Interviewer: The target is the DNA mimic protein DMP19 C-terminal domain-containing protein, from bacteria: MNPGDVVDLVMELESEVNNGGLHQFFYNSSGDSTSDTINALESIGATVFADILRRAASKFPGNMPPRDTMQRRALMQEKLPRADVFRDLDKEFLAYPEDLSGLIAAYKRQFPNVAFRAREEI

The starting design is an antibody Fv, numbered sequentially along each chain: VH: QVQLQESGPGLVKPSETLSLTCTVSGGSILSFPSAWGWIRQPPGKGLEWIGSIDYKLRIAYNPSLKSRVTISVDTSKNQFSLKMNSMTAADTAVYYCARTSVAPLKTKSPRKIYVFEYWGQGTLVTVSS VL: QSALTQPPSVSGAPGQRVAISCTGSSANIGYGMFVHWYQQLPRTAPKLLIYGNDDRLSGVPDRFSGSQSGTSASLVITGLQPEDEADYFCQSKDYDSYVEVFGTGTKVTVL

Predicted structure:
Amino acid sequence: MNPGDVVDLVMELESEVNNGGLHQFFYNSSGDSTSDTINALESIGATVFADILRRAASKFPGNMPPRDTMQRRALMQEKLPRADVFRDLDKEFLAYPEDLSGLIAAYKRQFPNVAFRAREEI
Amino acid sequence: QVQLQESGPGLVKPSETLSLTCTVSGGSILSFPSAWGWIRQPPGKGLEWIGSIDYKLRIAYNPSLKSRVTISVDTSKNQFSLKMNSMTAADTAVYYCARTSVAPLKTKSPRKIYVFEYWGQGTLVTVSS
Amino acid sequence: QSALTQPPSVSGAPGQRVAISCTGSSANIGYGMFVHWYQQLPRTAPKLLIYGNDDRLSGVPDRFSGSQSGTSASLVITGLQPEDEADYFCQSKDYDSYVEVFGTGTKVTVL
């Protein structure tokens, strides 16, 4: 996985969880890449966040959400219909147990020739 | 700087469909991690979120309106649009388009939150028989 | 439809303190969800003042402050000035439905 994809996956997870929790992350197309997103978190040293996402994934039958978006949405409708199934894990994530911005920045510094996607902020 | 402008009819007959367009300038509708919303305000009343579309083209609707609302985007024109069916007098309101921005929390945590910072000027839509 | 509850109006003389309450539920205030505050002058779009419960947007005077406790939030204006006469709205996001939820609005009158 190239460094640009690593950073993009981590930033997308952060955006989804801040916007609608882990339930939204899995419901949207971001959930297609759950396994890659866990690996991306580990690649930047965000091991606590990786553990949180791995534990969330384990709520699915087979301990991983289906990659297929439609199959995953149907499964969530049946087995995980409300966001509150991830409430405790969302709380852990949103407590920011690691310096995620710092880990992303340190990872980017290892690859000075890569054009990373900018995140617009106030 | 990002600017939003609503366009569309100011008058709609009861039972007809409202069609509004928001034109975005000074930035891309696909800018990461923006979301683009429609929010309305009946005269003298509060604000109601209608729905949003984000940089990944994912759409969310207010459940109370979902059965009669469609949000769409034209990325080539940098525009997003609202259609609302079966208009009634209760739908008379100023309609706003708006964009979220990422706001870092200054004093509490490294968490970054998403807040509607940029708003169009609004367009009054009157539903009259 | 659930809205955040605000008093319809508050008033104060120039230089006084006014407070605007914003009451929700555990689904939209205090459950990792933040309250934002907007000022709306007559016939204009809402203007963001405070985000994340208590962070002022750049250029907002420090006489505006926000806070959150339990399932409620508050906007406080100290040193009230004539230009503060406006409508004020709180806003949050419902954790269960992902709905963006606005308050009912409060008119601030400067006496």

How does it sit?

Designer: All structures and binding outcomes here are model predictions, not assay measurements. Heavy Lys56 and Arg58 form salt bridges in the acidic patch of target Glu12 and Glu16. Heavy Phe32 rests against target Met11, Arg117 and Arg119, while heavy CDR3 reaches target Tyr96 and Ile122. Light CDR3 meets target His23, Gln24 and Arg82.

Interviewer: What does glutamine in place of light Met33 do?

Designer: The methionine, in CDR1, has no steady target contact. Predicted affinity rises sharply, and this mutant becomes the running best. Glutamine makes no steady contact either, so the effect is presumably indirect. Elsewhere, heavy Ser31 gains a hydrogen bond to target Glu120, and light Leu57 leaves target Ile122.

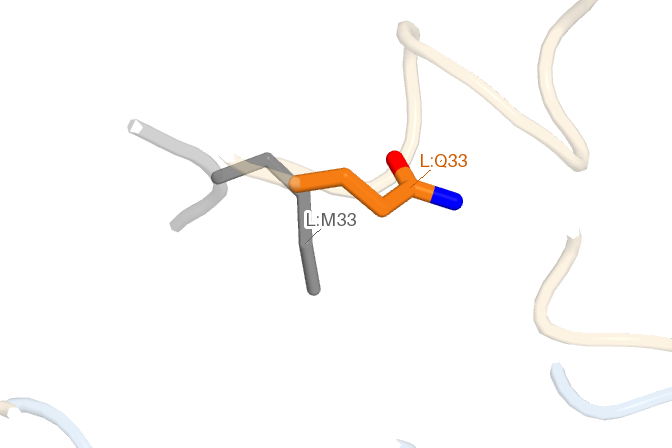
Glutamine in place of light Met33, with the old side chain gray and the new orange; target residues, blue in close-ups, are too distant to appear. Only one of the repeated predictions is pictured each time, with dashes for its possible hydrogen bonds; only those that persist from model to model count as bonds in the text.

Interviewer: And asparagine in place of heavy Lys108?

Designer: This CDR3 lysine has no lasting hold on the target. The swap is predicted to strengthen binding and joins the running best. Asparagine also stays clear, so the contacts don't explain the gain.

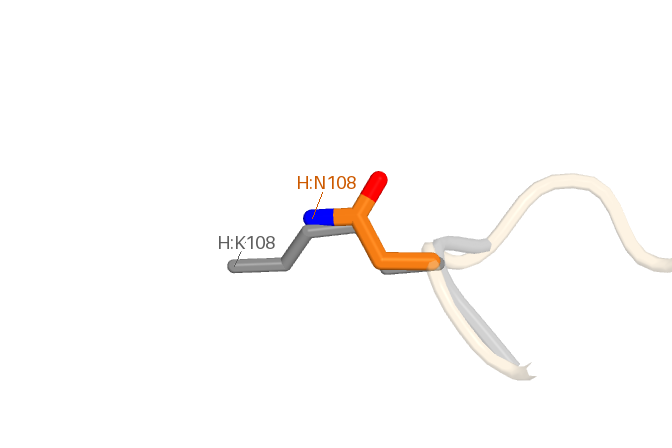
Asparagine in place of heavy Lys108, with no target residue close enough to draw.

Interviewer: What about aspartate in place of light Tyr31?

Designer: The tyrosine lies against target Ala83, Asp84 and Arg87. Predicted affinity falls steeply. Aspartate forms a salt bridge with Arg87 but loses the other neighbors. A charge pair apparently cannot replace the ring's broad coverage of this helix.

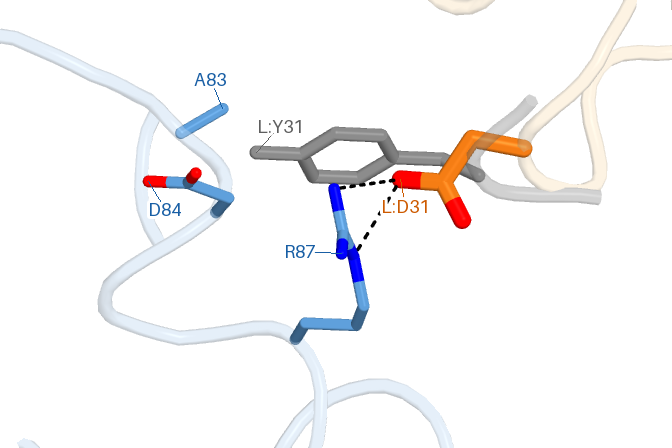
Aspartate in place of light Tyr31, beside target Ala83, Asp84 and Arg87.

Interviewer: How does glutamine in place of light Tyr98 fare?

Designer: That CDR3 tyrosine contacts target His23, Gln24 and Tyr27, hydrogen bonding to the histidine's side chain and backbone. The swap is predicted to weaken binding. Glutamine keeps the side-chain bond and touches Gln24, but loses the backbone bond and Tyr27, suggesting that the ring's reach matters.

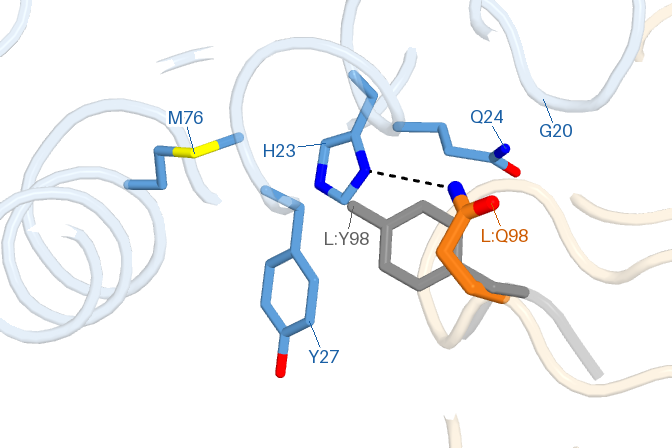
Glutamine in place of light Tyr98, near target His23, Gln24 and Tyr27.

Interviewer: Suppose we have leucine in place of light Lys93?

Designer: The lysine, also in CDR3, hydrogen bonds to target Asn19 and Gln24. Predicted affinity falls a long way. Leucine touches Asn19, but its hydrocarbon side chain cannot donate hydrogen bonds, which probably leaves those amides poorly satisfied.

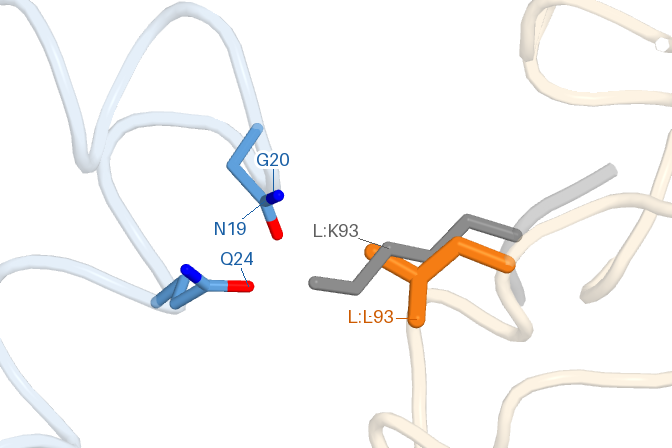
Leucine in place of light Lys93, near target Asn19, Gly20 and Gln24.

Interviewer: What happens with methionine in place of light Tyr31?

Designer: The running best still has tyrosine against target Ala83, Asp84 and Arg87. This swap is predicted to weaken binding greatly. Methionine touches only Arg87, and the antibody shifts on the target. A flexible hydrophobic chain seems a poor substitute for a flat ring.

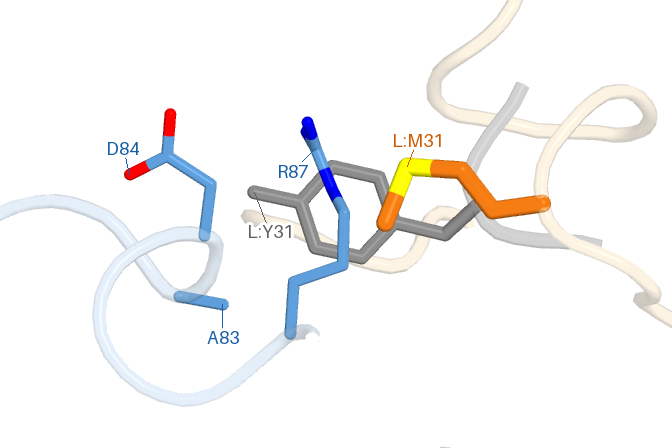
Methionine in place of light Tyr31, beside target Ala83, Asp84 and Arg87.

Interviewer: And methionine in place of light Asp96?

Designer: This CDR3 aspartate forms a salt bridge with target Arg82 and a hydrogen bond to the backbone of target Ala83. Predicted affinity falls markedly. Methionine still lies against Arg82 but makes neither polar interaction, the likely cost of removing the carboxylate.

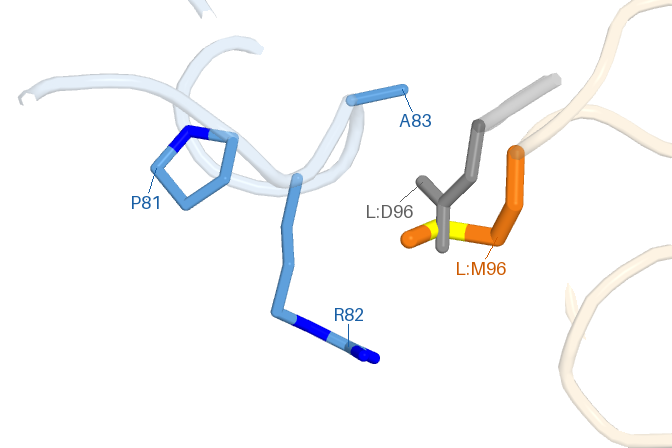
Methionine in place of light Asp96, near target Pro81, Arg82 and Ala83.

Interviewer: What of glutamine in place of light Tyr31?

Designer: It replaces the same ring spanning target Ala83, Asp84 and Arg87, and predicted affinity falls sharply. Glutamine only grazes Arg87. With acidic, hydrophobic and neutral polar replacements all losing coverage, aromatic shape looks important.

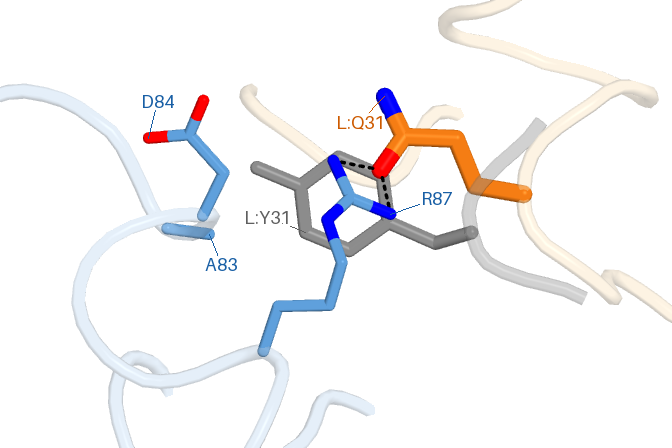
Glutamine in place of light Tyr31, beside target Ala83, Asp84 and Arg87.

Interviewer: How about leucine in place of light Ser26?

Designer: This CDR1 serine just brushes target Arg82. The swap is predicted to weaken binding substantially. Leucine finds no steady contact, and light Tyr95 loses target Gly20 while gaining other partners. These changes don't readily explain so large a loss.

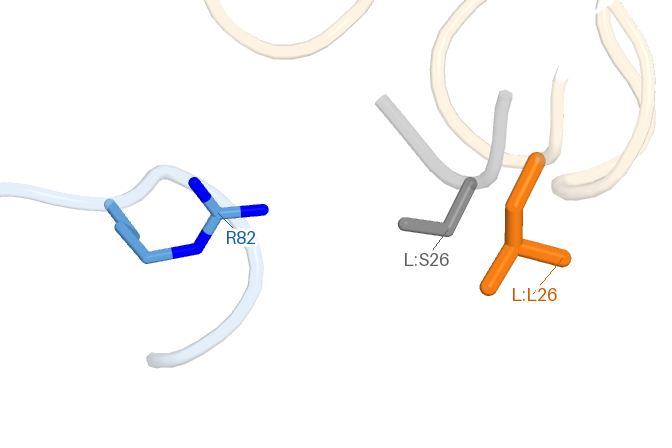
Leucine in place of light Ser26, near target Arg82.

Interviewer: What about leucines in place of both heavy Ser34 and heavy Trp36?

Designer: Both are in CDR1, where the serine skims target Glu120 and the tryptophan has no steady target contact. Predicted affinity rises, making this mutant the running best. Leu34 settles against Glu120, while Leu36 stays off the target. Heavy Lys112 gains a salt bridge to target Glu14, though heavy Arg99 loses its bridge to Glu120 and heavy Val102 its backbone bond to target Ile122. Closer packing may help, but neither swap can be credited alone.

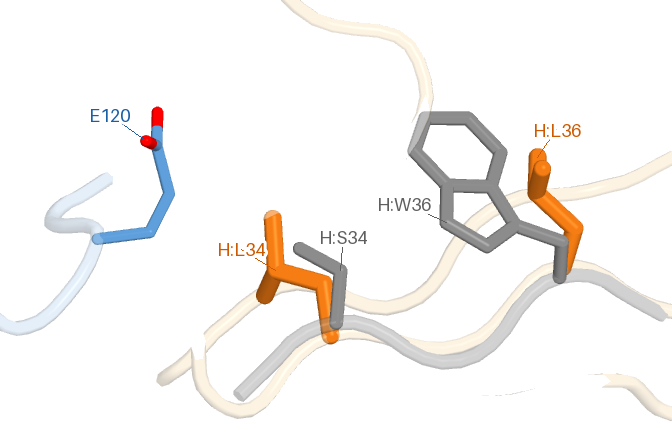
Leucines in place of heavy Ser34 and Trp36, with target Glu120.

Interviewer: And aspartate in place of light Tyr31, together with glutamate in place of light Asp54?

Designer: The tyrosine now also reaches target Asp90, hydrogen bonding to it and to the backbone of target Ala83 and Arg87. Light Asp54, in CDR2, has no steady target partner. The pair is predicted to weaken binding. Asp31 holds only Arg87, through a salt bridge, and Glu54 gains nothing. Losing the tyrosine is the likelier cause.

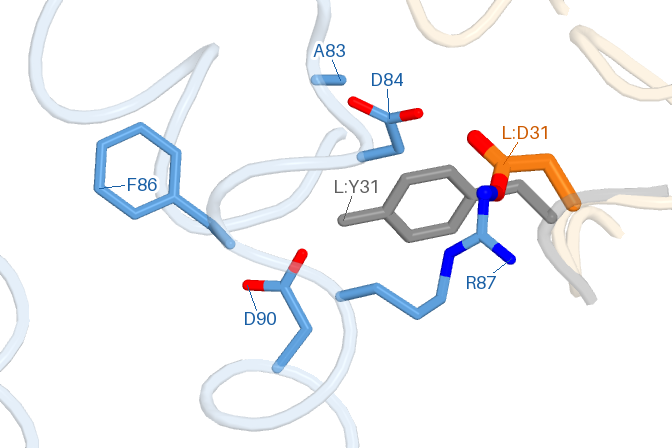
Aspartate in place of light Tyr31, near target Ala83, Asp84, Arg87 and Asp90.

Interviewer: What comes of phenylalanine in place of heavy Tyr114, with glycine in place of light Lys93?

Designer: The CDR3 tyrosine lies against target Ser15, Asn18 and Asn19 and hydrogen bonds to target Arg119; the lysine bonds to target Asn19 and Gln24. Predicted affinity falls heavily. Phenylalanine keeps Ser15 and Asn19 but loses Asn18 and, lacking a hydroxyl, the Arg119 bond. Glycine makes no steady contact, and heavy Lys112 loses its bridge to target Glu14. Removing the lysine's bonds may suffice, as the leucine mutant suggests, so the hydroxyl's worth remains uncertain.

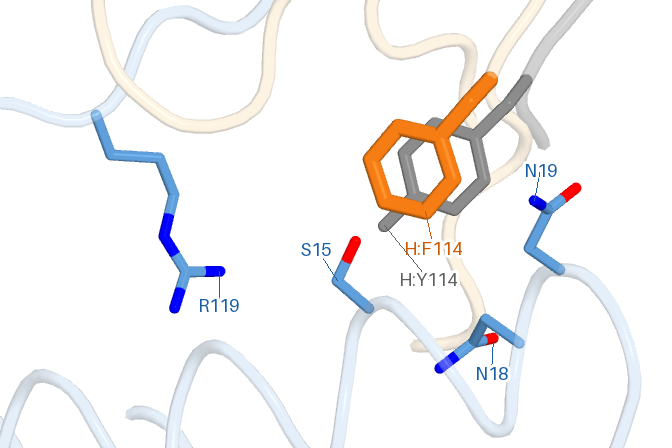
Phenylalanine in place of heavy Tyr114, near target Ser15, Asn18, Asn19 and Arg119.

Interviewer: What does aspartate in place of light Tyr31 do alone on this running best?

Designer: The tyrosine spans target Ala83, Asp84, Arg87 and Asp90. Without it, predicted affinity falls. Aspartate again pairs only with Arg87, so lost coverage could account for the earlier decline without the swap at light Asp54.

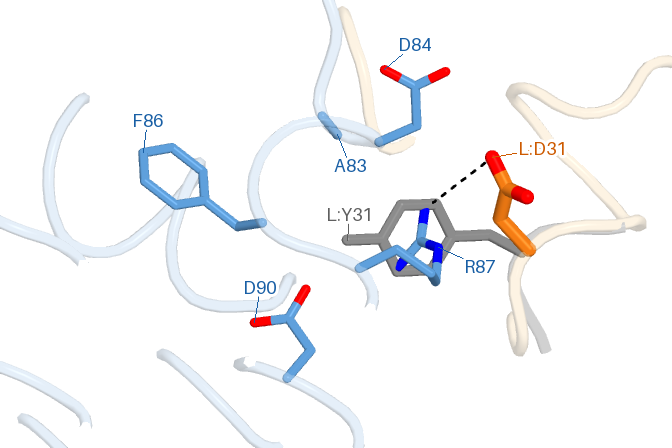
Aspartate in place of light Tyr31, with target Ala83, Asp84, Arg87 and Asp90.

Interviewer: And phenylalanine in place of heavy Ala103?

Designer: This CDR3 alanine lightly touches target Ile122. Predicted affinity is about the same, and the running best stands. Phenylalanine nestles against Ile122, but heavy Lys112 loses its packing against target Asn18, and heavy Tyr114 its bond to target Arg119. The gain and losses may cancel.

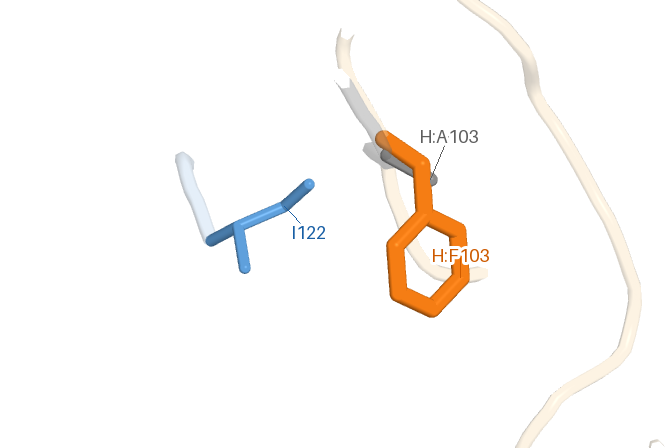
Phenylalanine in place of heavy Ala103, beside target Ile122.

Interviewer: Which design comes out best overall?

Designer: The one carrying light Gln33 and heavy Leu34, Leu36 and Asn108. Its predicted binding is far stronger than the start's, with a confidently modelled interface: VH: QVQLQESGPGLVKPSETLSLTCTVSGGSILSFPLALGWIRQPPGKGLEWIGSIDYKLRIAYNPSLKSRVTISVDTSKNQFSLKMNSMTAADTAVYYCARTSVAPLKTNSPRKIYVFEYWGQGTLVTVSS VL: QSALTQPPSVSGAPGQRVAISCTGSSANIGYGQFVHWYQQLPRTAPKLLIYGNDDRLSGVPDRFSGSQSGTSASLVITGLQPEDEADYFCQSKDYDSYVEVFGTGTKVTVL

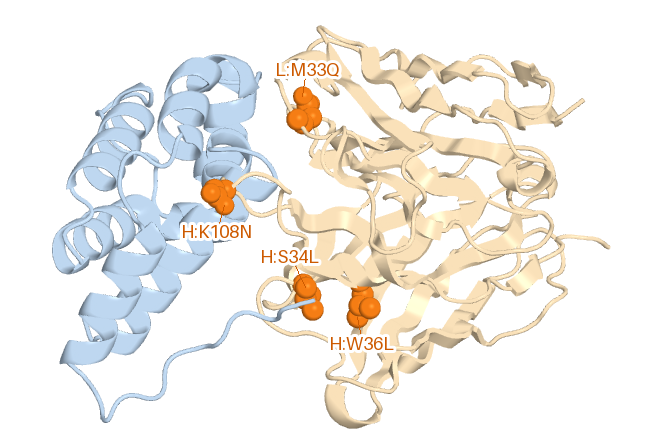
The final complex, with the target pale blue, the antibody pale orange and side chains that differ from the start as orange spheres.

Interviewer: So what does this target want from a binder?

Designer: The predictions favor light-chain side chains that combine fit with hydrogen bonding: tyrosine at 31 across target Ala83 to Asp90, tyrosine at 98 against target His23, Gln24 and Tyr27, lysine at 93 for target Asn19 and Gln24, and aspartate at 96 beside target Arg82 and Ala83.

On the heavy chain, the modelled interface keeps positive Lys56, Arg58 and Lys112 at the acidic stretch of target Glu12, Glu14 and Glu16, with aromatic Phe32 and Tyr114 near target Ser15 and Arg119. None of these is swapped alone, so their importance is less certain. Light Gln33, heavy Asn108 and the paired heavy leucines are favored too, although among them only Leu34 steadily touches the target.

The predictions argue against trading the light tyrosines' rings for smaller side chains, even to gain a salt bridge, and against hydrophobic replacements at light Ser26, Lys93 or Asp96. Extra bulk against target Ile122 brings no predicted benefit.